The target was the CRISPR-associated protein Cse2 from Spirochaetia.

Target sequence: MESLIDNRKTNTFPLVLAQVVKWWSMTQGPRLNGERAMLKRCKSPDEVALQSMYYTLLESVLELEEVEMFRGVITTRLPLIVGVLVHVEQDTPGCPVAKAMGMKKQGSDRPVLSDLRFRRILRTEDSSELYISMIRIIKMLGNRADVKDVIQSLYFWNDQTRKGWASQYYLQKDMY

Starting binder sequence: SPLDVDVDKLSDEEVADLKNSLAFALLFRRYTGSKDKFTKKEARTYKIYKRYLKKNGANKIEKELLKALEKIYNR

The two are predicted to dock like this:
Amino acid sequence: MESLIDNRKTNTFPLVLAQVVKWWSMTQGPRLNGERAMLKRCKSPDEVALQSMYYTLLESVLELEEVEMFRGVITTRLPLIVGVLVHVEQDTPGCPVAKAMGMKKQGSDRPVLSDLRFRRILRTEDSSELYISMIRIIKMLGNRADVKDVIQSLYFWNDQTRKGWASQYYLQKDMY
Amino acid sequence: SPLDVDVDKLSDEEVADLKNSLAFALLFRRYTGSKDKFTKKEARTYKIYKRYLKKNGANKIEKELLKALEKIYNR
């Protein structure tokens, strides 16, 4: 009989993160090419929320007893995450997305994402605007991104995350 | 001081937005280990939601949420 329920209810995000990563890995297989393509055509988080493949993930997350208190947060934020994440085709663990945005393009002194565009993203509060911007950025990065970092950043899109992104984007020298 | 929001006029969607904002604040602090006090916006949201639940009743999960939020509010 297992009875270790107590402490796990106080920090549920790692459980959500694990389910989303597992879902993302599953979607990379050829059997889901059609459904992945339909997700990639969604123009907003609201359109993502109509897709069967989104509901496969949502159901697996909501079945977790530990997330009951946070169901509203999850259902509000997960469509944005799913719609962006489907454009990531290769995981780059250890290269956070804001760091990648600030790295120099091949043969150039200019970053992948310009300073002006980066500052505009940091000011973004609307999830539909963030959705479009993030998909564009993922494509500019060659459809490569740190999957966990994308999930964490979009799930906790707040001032602390924005400050962390600024540090990652501007303090490139410590990364080499 | 008295809040300007009439909790009797809140729609179900507005109540869910208050709840979700506070649940997010709790979840973030638990994940990061932050000891930060509520921001002014978070504290205002907490007071509105607390008034709403005192007037309309709270289920078990809502009571647990309020208890956890009260600890942050009183920092």
């Amino acid at each position: 009989m297992e009875s270790l329920i107590d402490n796990r209810k106080t920090n549920t995000f790692p459980l959500v993160l694990a389910q989303v990563v597992k879902w993302w890995s599953m979607t990379q297989g050829p059997r889901l090419n059609g459904e992945r393509a339909m997700l990639k055509r969604c123009k907003s988080p609201d359109e993502v929320a109509l897709q069967s493949m989104y509901y496969t993930l949502l159901e697996s997350v909501l079945e977790l007893e530990e997330v009951e208190m946070f169901r509203g947060v999850i259902t509000t934020r997960l469509p944005l995450i799913v719609g962006v994440l489907v454009h990531v085709e290769q995981d780059t663990p250890g290269c956070p997305v804001a760091k990648a945005m600030g790295m120099k393009k091949q043969g150039s002194d200019r970053p992948v994402l310009s300073d002006l565009r980066f500052r505009r993203i940091l000011r973004t509060e609307d999830s539909s605007e963030l959705y479009i911007s993030m998909i564009r950025i993922i494509k500019m990065l060659g459809n490569r991104a740190d999957v966990k970092d994308v999930i964490q950043s979009l799930y906790f899109w707040n001032d602390q995350t924005r400050k962390g992104w600024a540090s990652q984007y501007y303090l490139q020298k410590d990364m080499y | 001081s008295p809040l300007d929001v009439d909790v009797d006029k809140l729609s179900d969607e507005e109540v869910a937005d208050l709840k979700n904002s506070l649940a997010f604040a709790l979840l973030f602090r638990r994940y990061t280990g932050s000891k930060d006090k509520f921001t002014k916006k978070e504290a205002r949201t907490y007071k509105i939601y607390k008034r709403y639940l005192k007037k309309n009743g709270a289920n078990k999960i809502e009571k647990e949420l309020l208890k956890a939020l009260e600890k942050i509010y009183n920092r």

All structures and outcomes described here were predicted by computation, and none was measured in the laboratory.

The first mutant, R30A, shortened an arginine in helix 1 of the binder. The starting design had no reliable binding mode, so the arginine's contacts could not be assigned. Set against this parent, R30A was predicted to bind far better. The binder took up a defined position, with A30 resting on target T10 and N11. A methyl group probably fitted where a long, charged side chain had obstructed close approach. R30A became the parent.

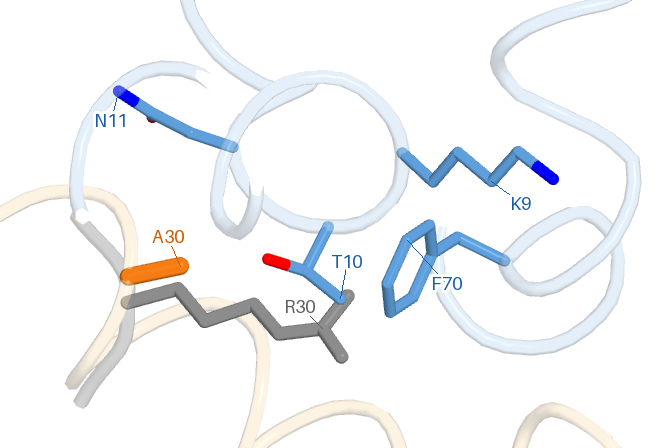
R30A near target K9, T10, N11 and F70, with the old side chain in gray, the new one in orange and target residues in blue. These views use one predicted model apiece and draw its polar contacts as dashes; the description keeps to bonds found in a majority of the models.

The mutant A23L/L27K altered helix 1, where A23 lay against target F70 and L27 sat among target F13, F70, Y155 and F156. In the model it behaved as a severely compromised binder, with no dependable placement on the target. Leucine may have crowded F70, or lysine may have brought an uncompensated charge into the aromatic cluster. The parent was kept.

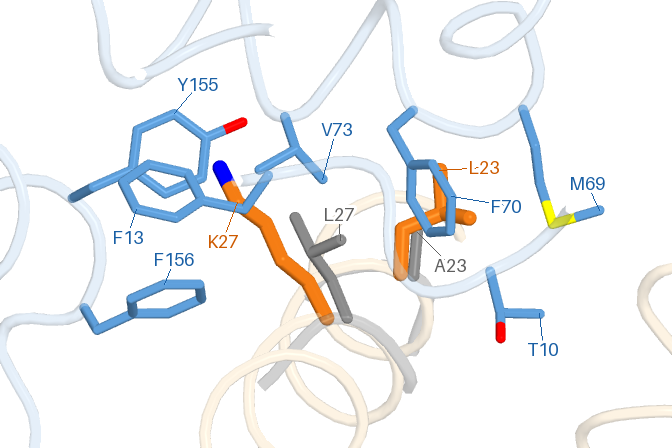
A23L/L27K overlaid on the parent's pose, with target F13, F70, Y155 and F156.

K19Y replaced a helix 1 lysine that made no persistent contact with the target. The prediction was a regression from the parent. Y19 lay against target M69 and hydrogen-bonded to its backbone, so the contacts did not explain the decline. Added interactions did not guarantee a better design, and K19 was retained.

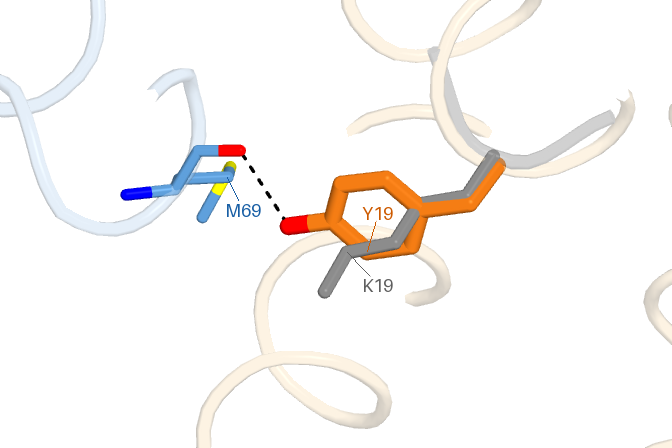
K19Y beside target M69.

L27M/Y31L changed both the leucine in the aromatic cluster and Y31, which touched target F13, P14, Q152 and F156 and hydrogen-bonded to Q152. Predicted affinity fell sharply relative to the parent. Both new side chains reached the same neighbors as before, but the bond to Q152 was lost and the binder shifted on the target. The tyrosine hydroxyl may have helped fix its position, although the methionine could also have been responsible. Neither mutation was kept.

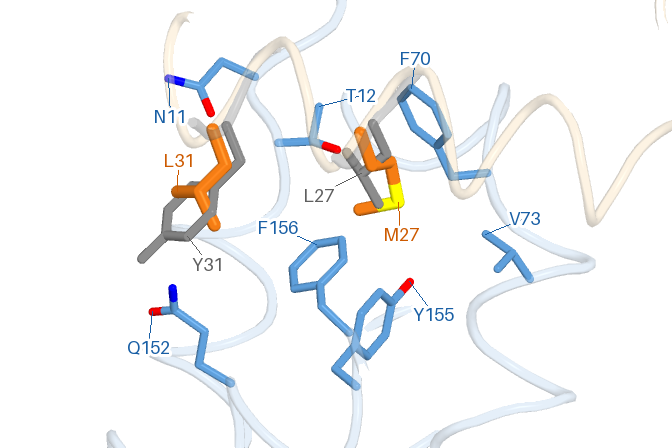
L27M/Y31L with target F70, Q152, Y155 and F156.

F28Q put an amide in place of a helix 1 ring that rested on target F156, N158 and Q160. When it was compared with the parent, its computed binding was far inferior, and no credible complex emerged. Glutamine might seem a natural partner for N158 and Q160, but it probably could not replace the broad, flat surface that the ring offered F156. F28 stayed.

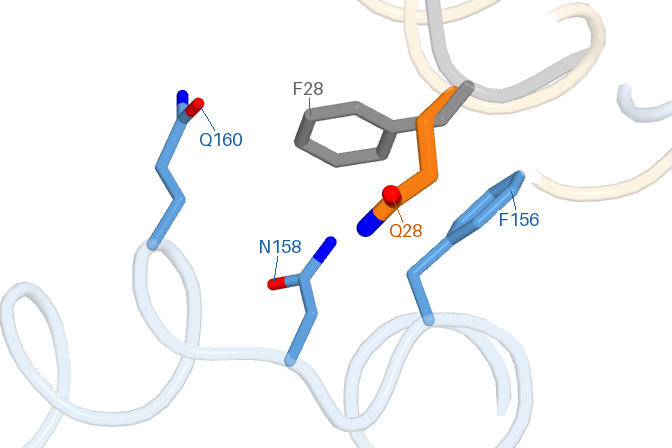
F28Q superimposed on the parent's pose, near target F156, N158 and Q160.

In L26T, the residue mutated was a helix 1 leucine in contact with target T10 and F70. This mutant was modelled as a much poorer binder and lacked a well-defined position. Threonine is shorter and more polar, and its branching next to the backbone suits helices less well. It may have left F70 uncovered or weakened the helix, and it was discarded.

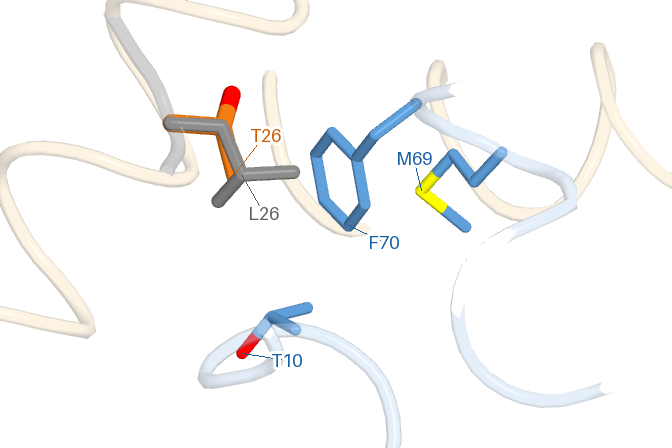
L26T placed on the parent's pose, near target T10, M69 and F70.

L26E/L27F changed the same leucine together with its neighbor, which touched target F13, F70, Y155 and F156. The calculation showed a large step back from the parent, with no trustworthy binding mode. A carboxylate against F70 would be costly to strip of water, and a rigid ring at position 27 might not fit among the target's own rings. The two effects could not be separated, and both leucines remained.

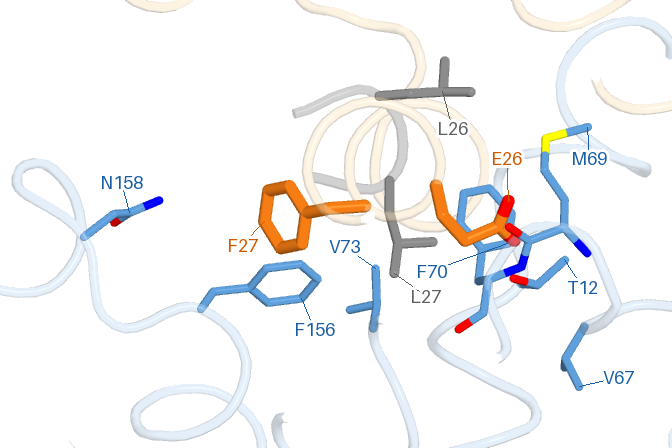
L26E/L27F overlaid on the parent's pose, with target M69, F70, V73 and F156.

F24L substituted an aliphatic side chain for the helix 1 ring that contacted target V73, R77 and F156. Its expected affinity was greatly diminished, and the binder could no longer be placed with confidence. Because leucine is also nonpolar, hydrophobicity alone appeared insufficient here. The size and flatness of phenylalanine probably mattered for spanning V73 and F156, and F24 was kept.

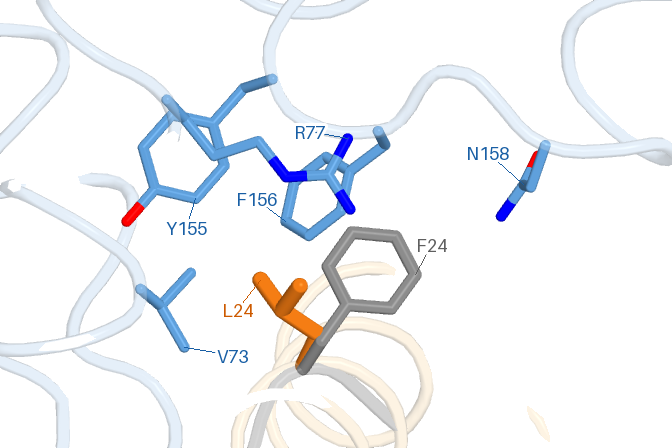
F24L superimposed on the parent's pose, with target V73, R77 and F156.

Y31K/L65F combined mutations in helices 1 and 3. In the parent, Y31 lay on target F13, P14 and F156 and hydrogen-bonded to Q152, while L65 touched target M69. Against that parent, the mutant's predicted binding was much weaker, and its placement was uncertain. Lysine removed the ring and hydroxyl and put a charge on a largely nonpolar patch, though added bulk at position 65 may also have interfered. The parent was unchanged.

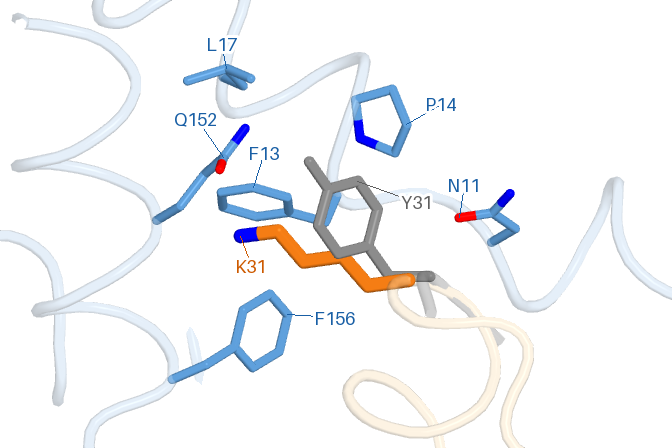
Y31K laid onto the parent's pose, with target F13, P14, Q152 and F156.

A23S/L65M made conservative changes to the alanine against target F70 and the leucine against target M69. The mutant behaved computationally as a badly impaired binder, without a settled position on the target. Serine may have pressed an unpaired hydroxyl against F70, or flexible methionine may have supported M69 less well. Neither could be blamed individually, and both were dropped.

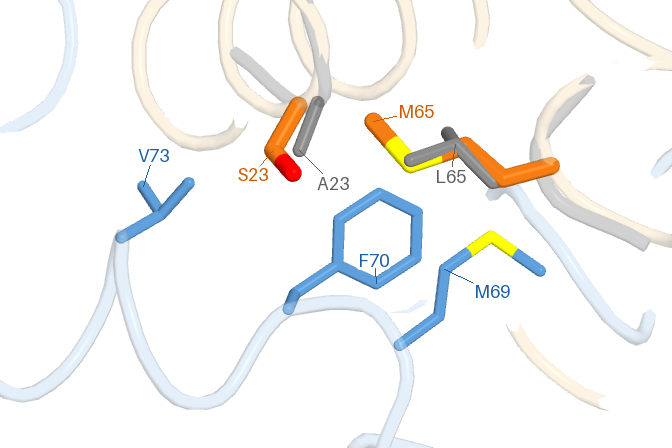
A23S/L65M overlaid on the parent's pose, with target M69, F70 and V73.

L27Y changed only the leucine surrounded by target F13, F70, Y155 and F156. The modelled result was a steep regression from the parent, and no reliable complex formed. Aromatic surroundings evidently did not call for another ring, probably because the space was too narrow for one. The mutation was not carried forward.

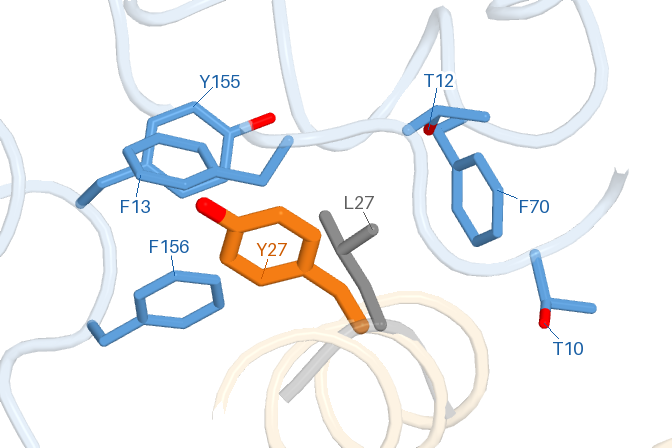
L27Y placed on the parent's pose, among target F13, F70, Y155 and F156.

L27Q/F28Y replaced that same leucine and added a hydroxyl to the ring lying on target F156, N158 and Q160. Predicted affinity improved greatly over the parent. Q27 kept the leucine's aromatic neighbors and gained a hydrogen bond to target Y155, while Y28 preserved the contacts of phenylalanine. Glutamine was probably slim enough to enter the cluster, where its uncharged amide found a partner, although this mutant did not separate the two contributions. Both mutations joined R30A in the new parent.

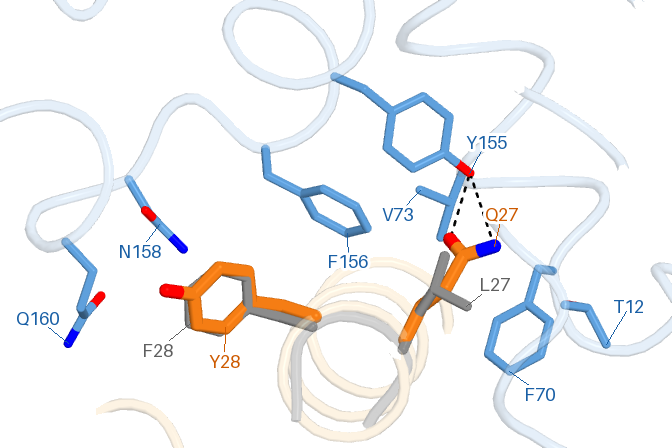
L27Q/F28Y with target F70, Y155, F156, N158 and Q160.

E64K/R75N reversed the charge of a helix 3 residue that only grazed target K9 and M69, and replaced the terminal arginine, which had no lasting target contact. Set beside the new parent, the mutant was essentially indistinguishable in predicted binding. K64 brushed only M69, and N75 stayed clear of the target. Elsewhere, binder F24 gained a contact with target N158, and binder Q27 a hydrogen bond to target T12, without evident benefit. The mutated positions seemed too peripheral to matter much, and the parent was retained.

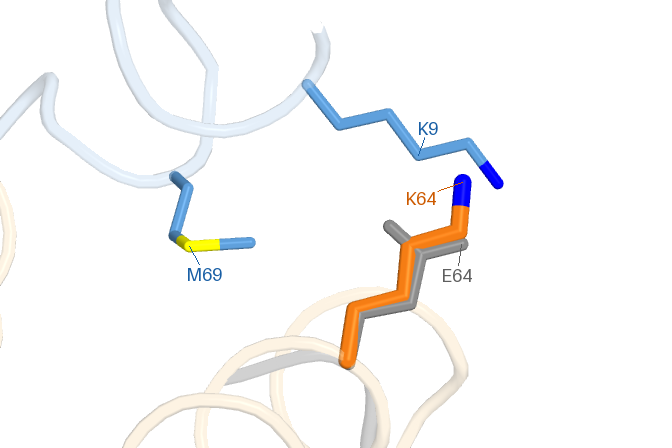
E64K near target K9 and M69.

Y28F/K35M restored phenylalanine against target F156, N158 and Q160 and replaced a loop lysine that had no regular partner on the target. It behaved in the model as a binder roughly equivalent to the parent. F28 made the same contacts as tyrosine, M35 reached target L4, and binder F24 again touched target N158. The hydroxyl at position 28 thus appeared dispensable, pointing to Q27 as the likelier source of the earlier gain, unless M35 masked a loss. The parent was kept.

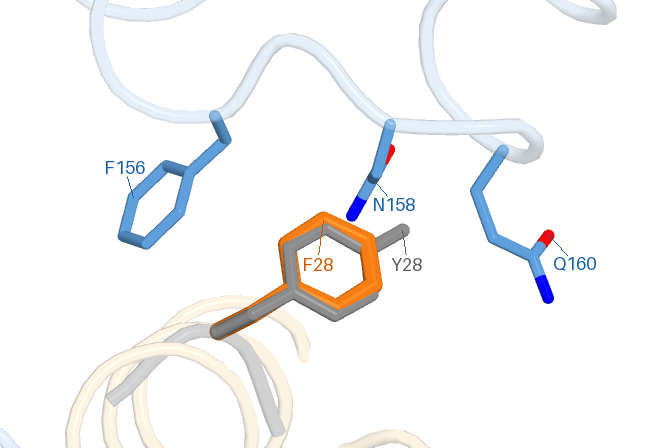
Y28F with target F156, N158 and Q160.

L26F/Q27M enlarged the residue against target T10 and F70 and replaced the glutamine hydrogen-bonded to target Y155. The predicted outcome was a large regression from the parent. Both side chains kept their neighbors, but the bond to Y155 disappeared and binder A30 lost contact with target T10. New hydrogen bonds, from binder N20 to the backbone of target V73 and from the backbone of binder Y31 to target N11, did not compensate. Loss of the amide, displacement by the larger F26, or both could have accounted for this, and neither mutation was adopted.

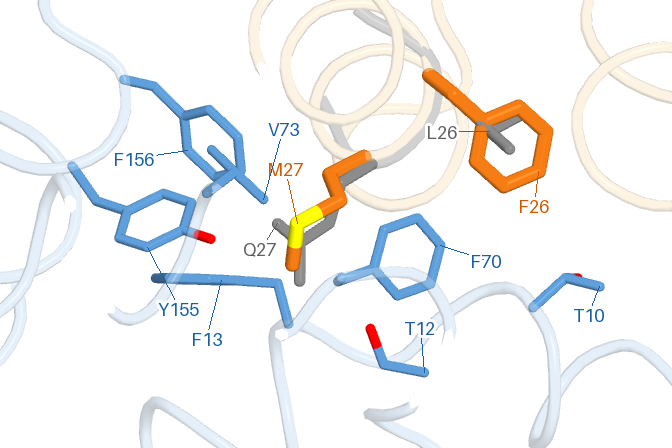
L26F/Q27M with target T10, F13, F70, Y155 and F156.

The best design overall was L27Q/F28Y/R30A. It had a confidently modelled interface and was predicted to bind far better than the starting design.

Final binder sequence: SPLDVDVDKLSDEEVADLKNSLAFALQYRAYTGSKDKFTKKEARTYKIYKRYLKKNGANKIEKELLKALEKIYNR

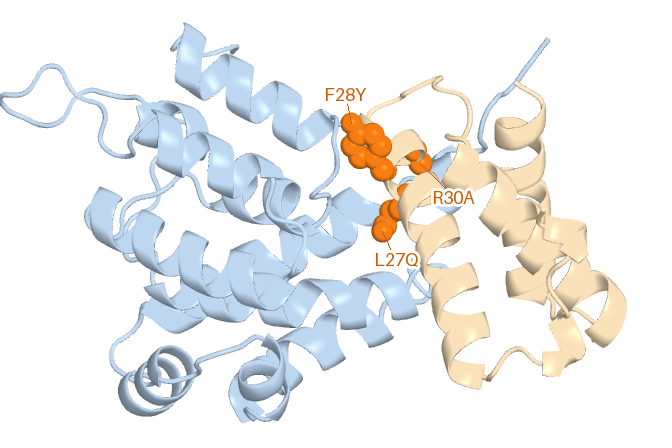
The final complex, with the target in pale blue, the binder in pale orange and the side chains at positions 27, 28 and 30 as orange spheres.

The predictions favored a binder whose first helix fitted closely over the aromatic surface formed by target F13, F70, Y155 and F156. At the center, binder position 27 was best served by glutamine, slender and able to hydrogen-bond to Y155. Rings were favored on either side: phenylalanine at 24 against target V73 and F156, phenylalanine or tyrosine at 28 against F156, N158 and Q160, and tyrosine at 31 against F13 and P14, bonded to Q152. Position 30 favored a small residue against target T10 and N11, while the binder's A23 and L26 covered target F70. At the margins, binder N20 met target G72, I61 met E68 and M69, and L65 met M69. The preferences at 23, 31 and 65 were less certain, since these positions were changed only in double mutants.

The models argued against arginine at 30, tyrosine at 19 or 27, threonine at 26, and loss of the ring at 24 or 28. Mutants that put a charge against the aromatic surface also fared poorly, though each carried a second mutation. Changes at peripheral positions 35, 64 and 75 brought no evident gain, and predicted binding appeared to depend more on the fit of helix 1 than on extra contacts around it.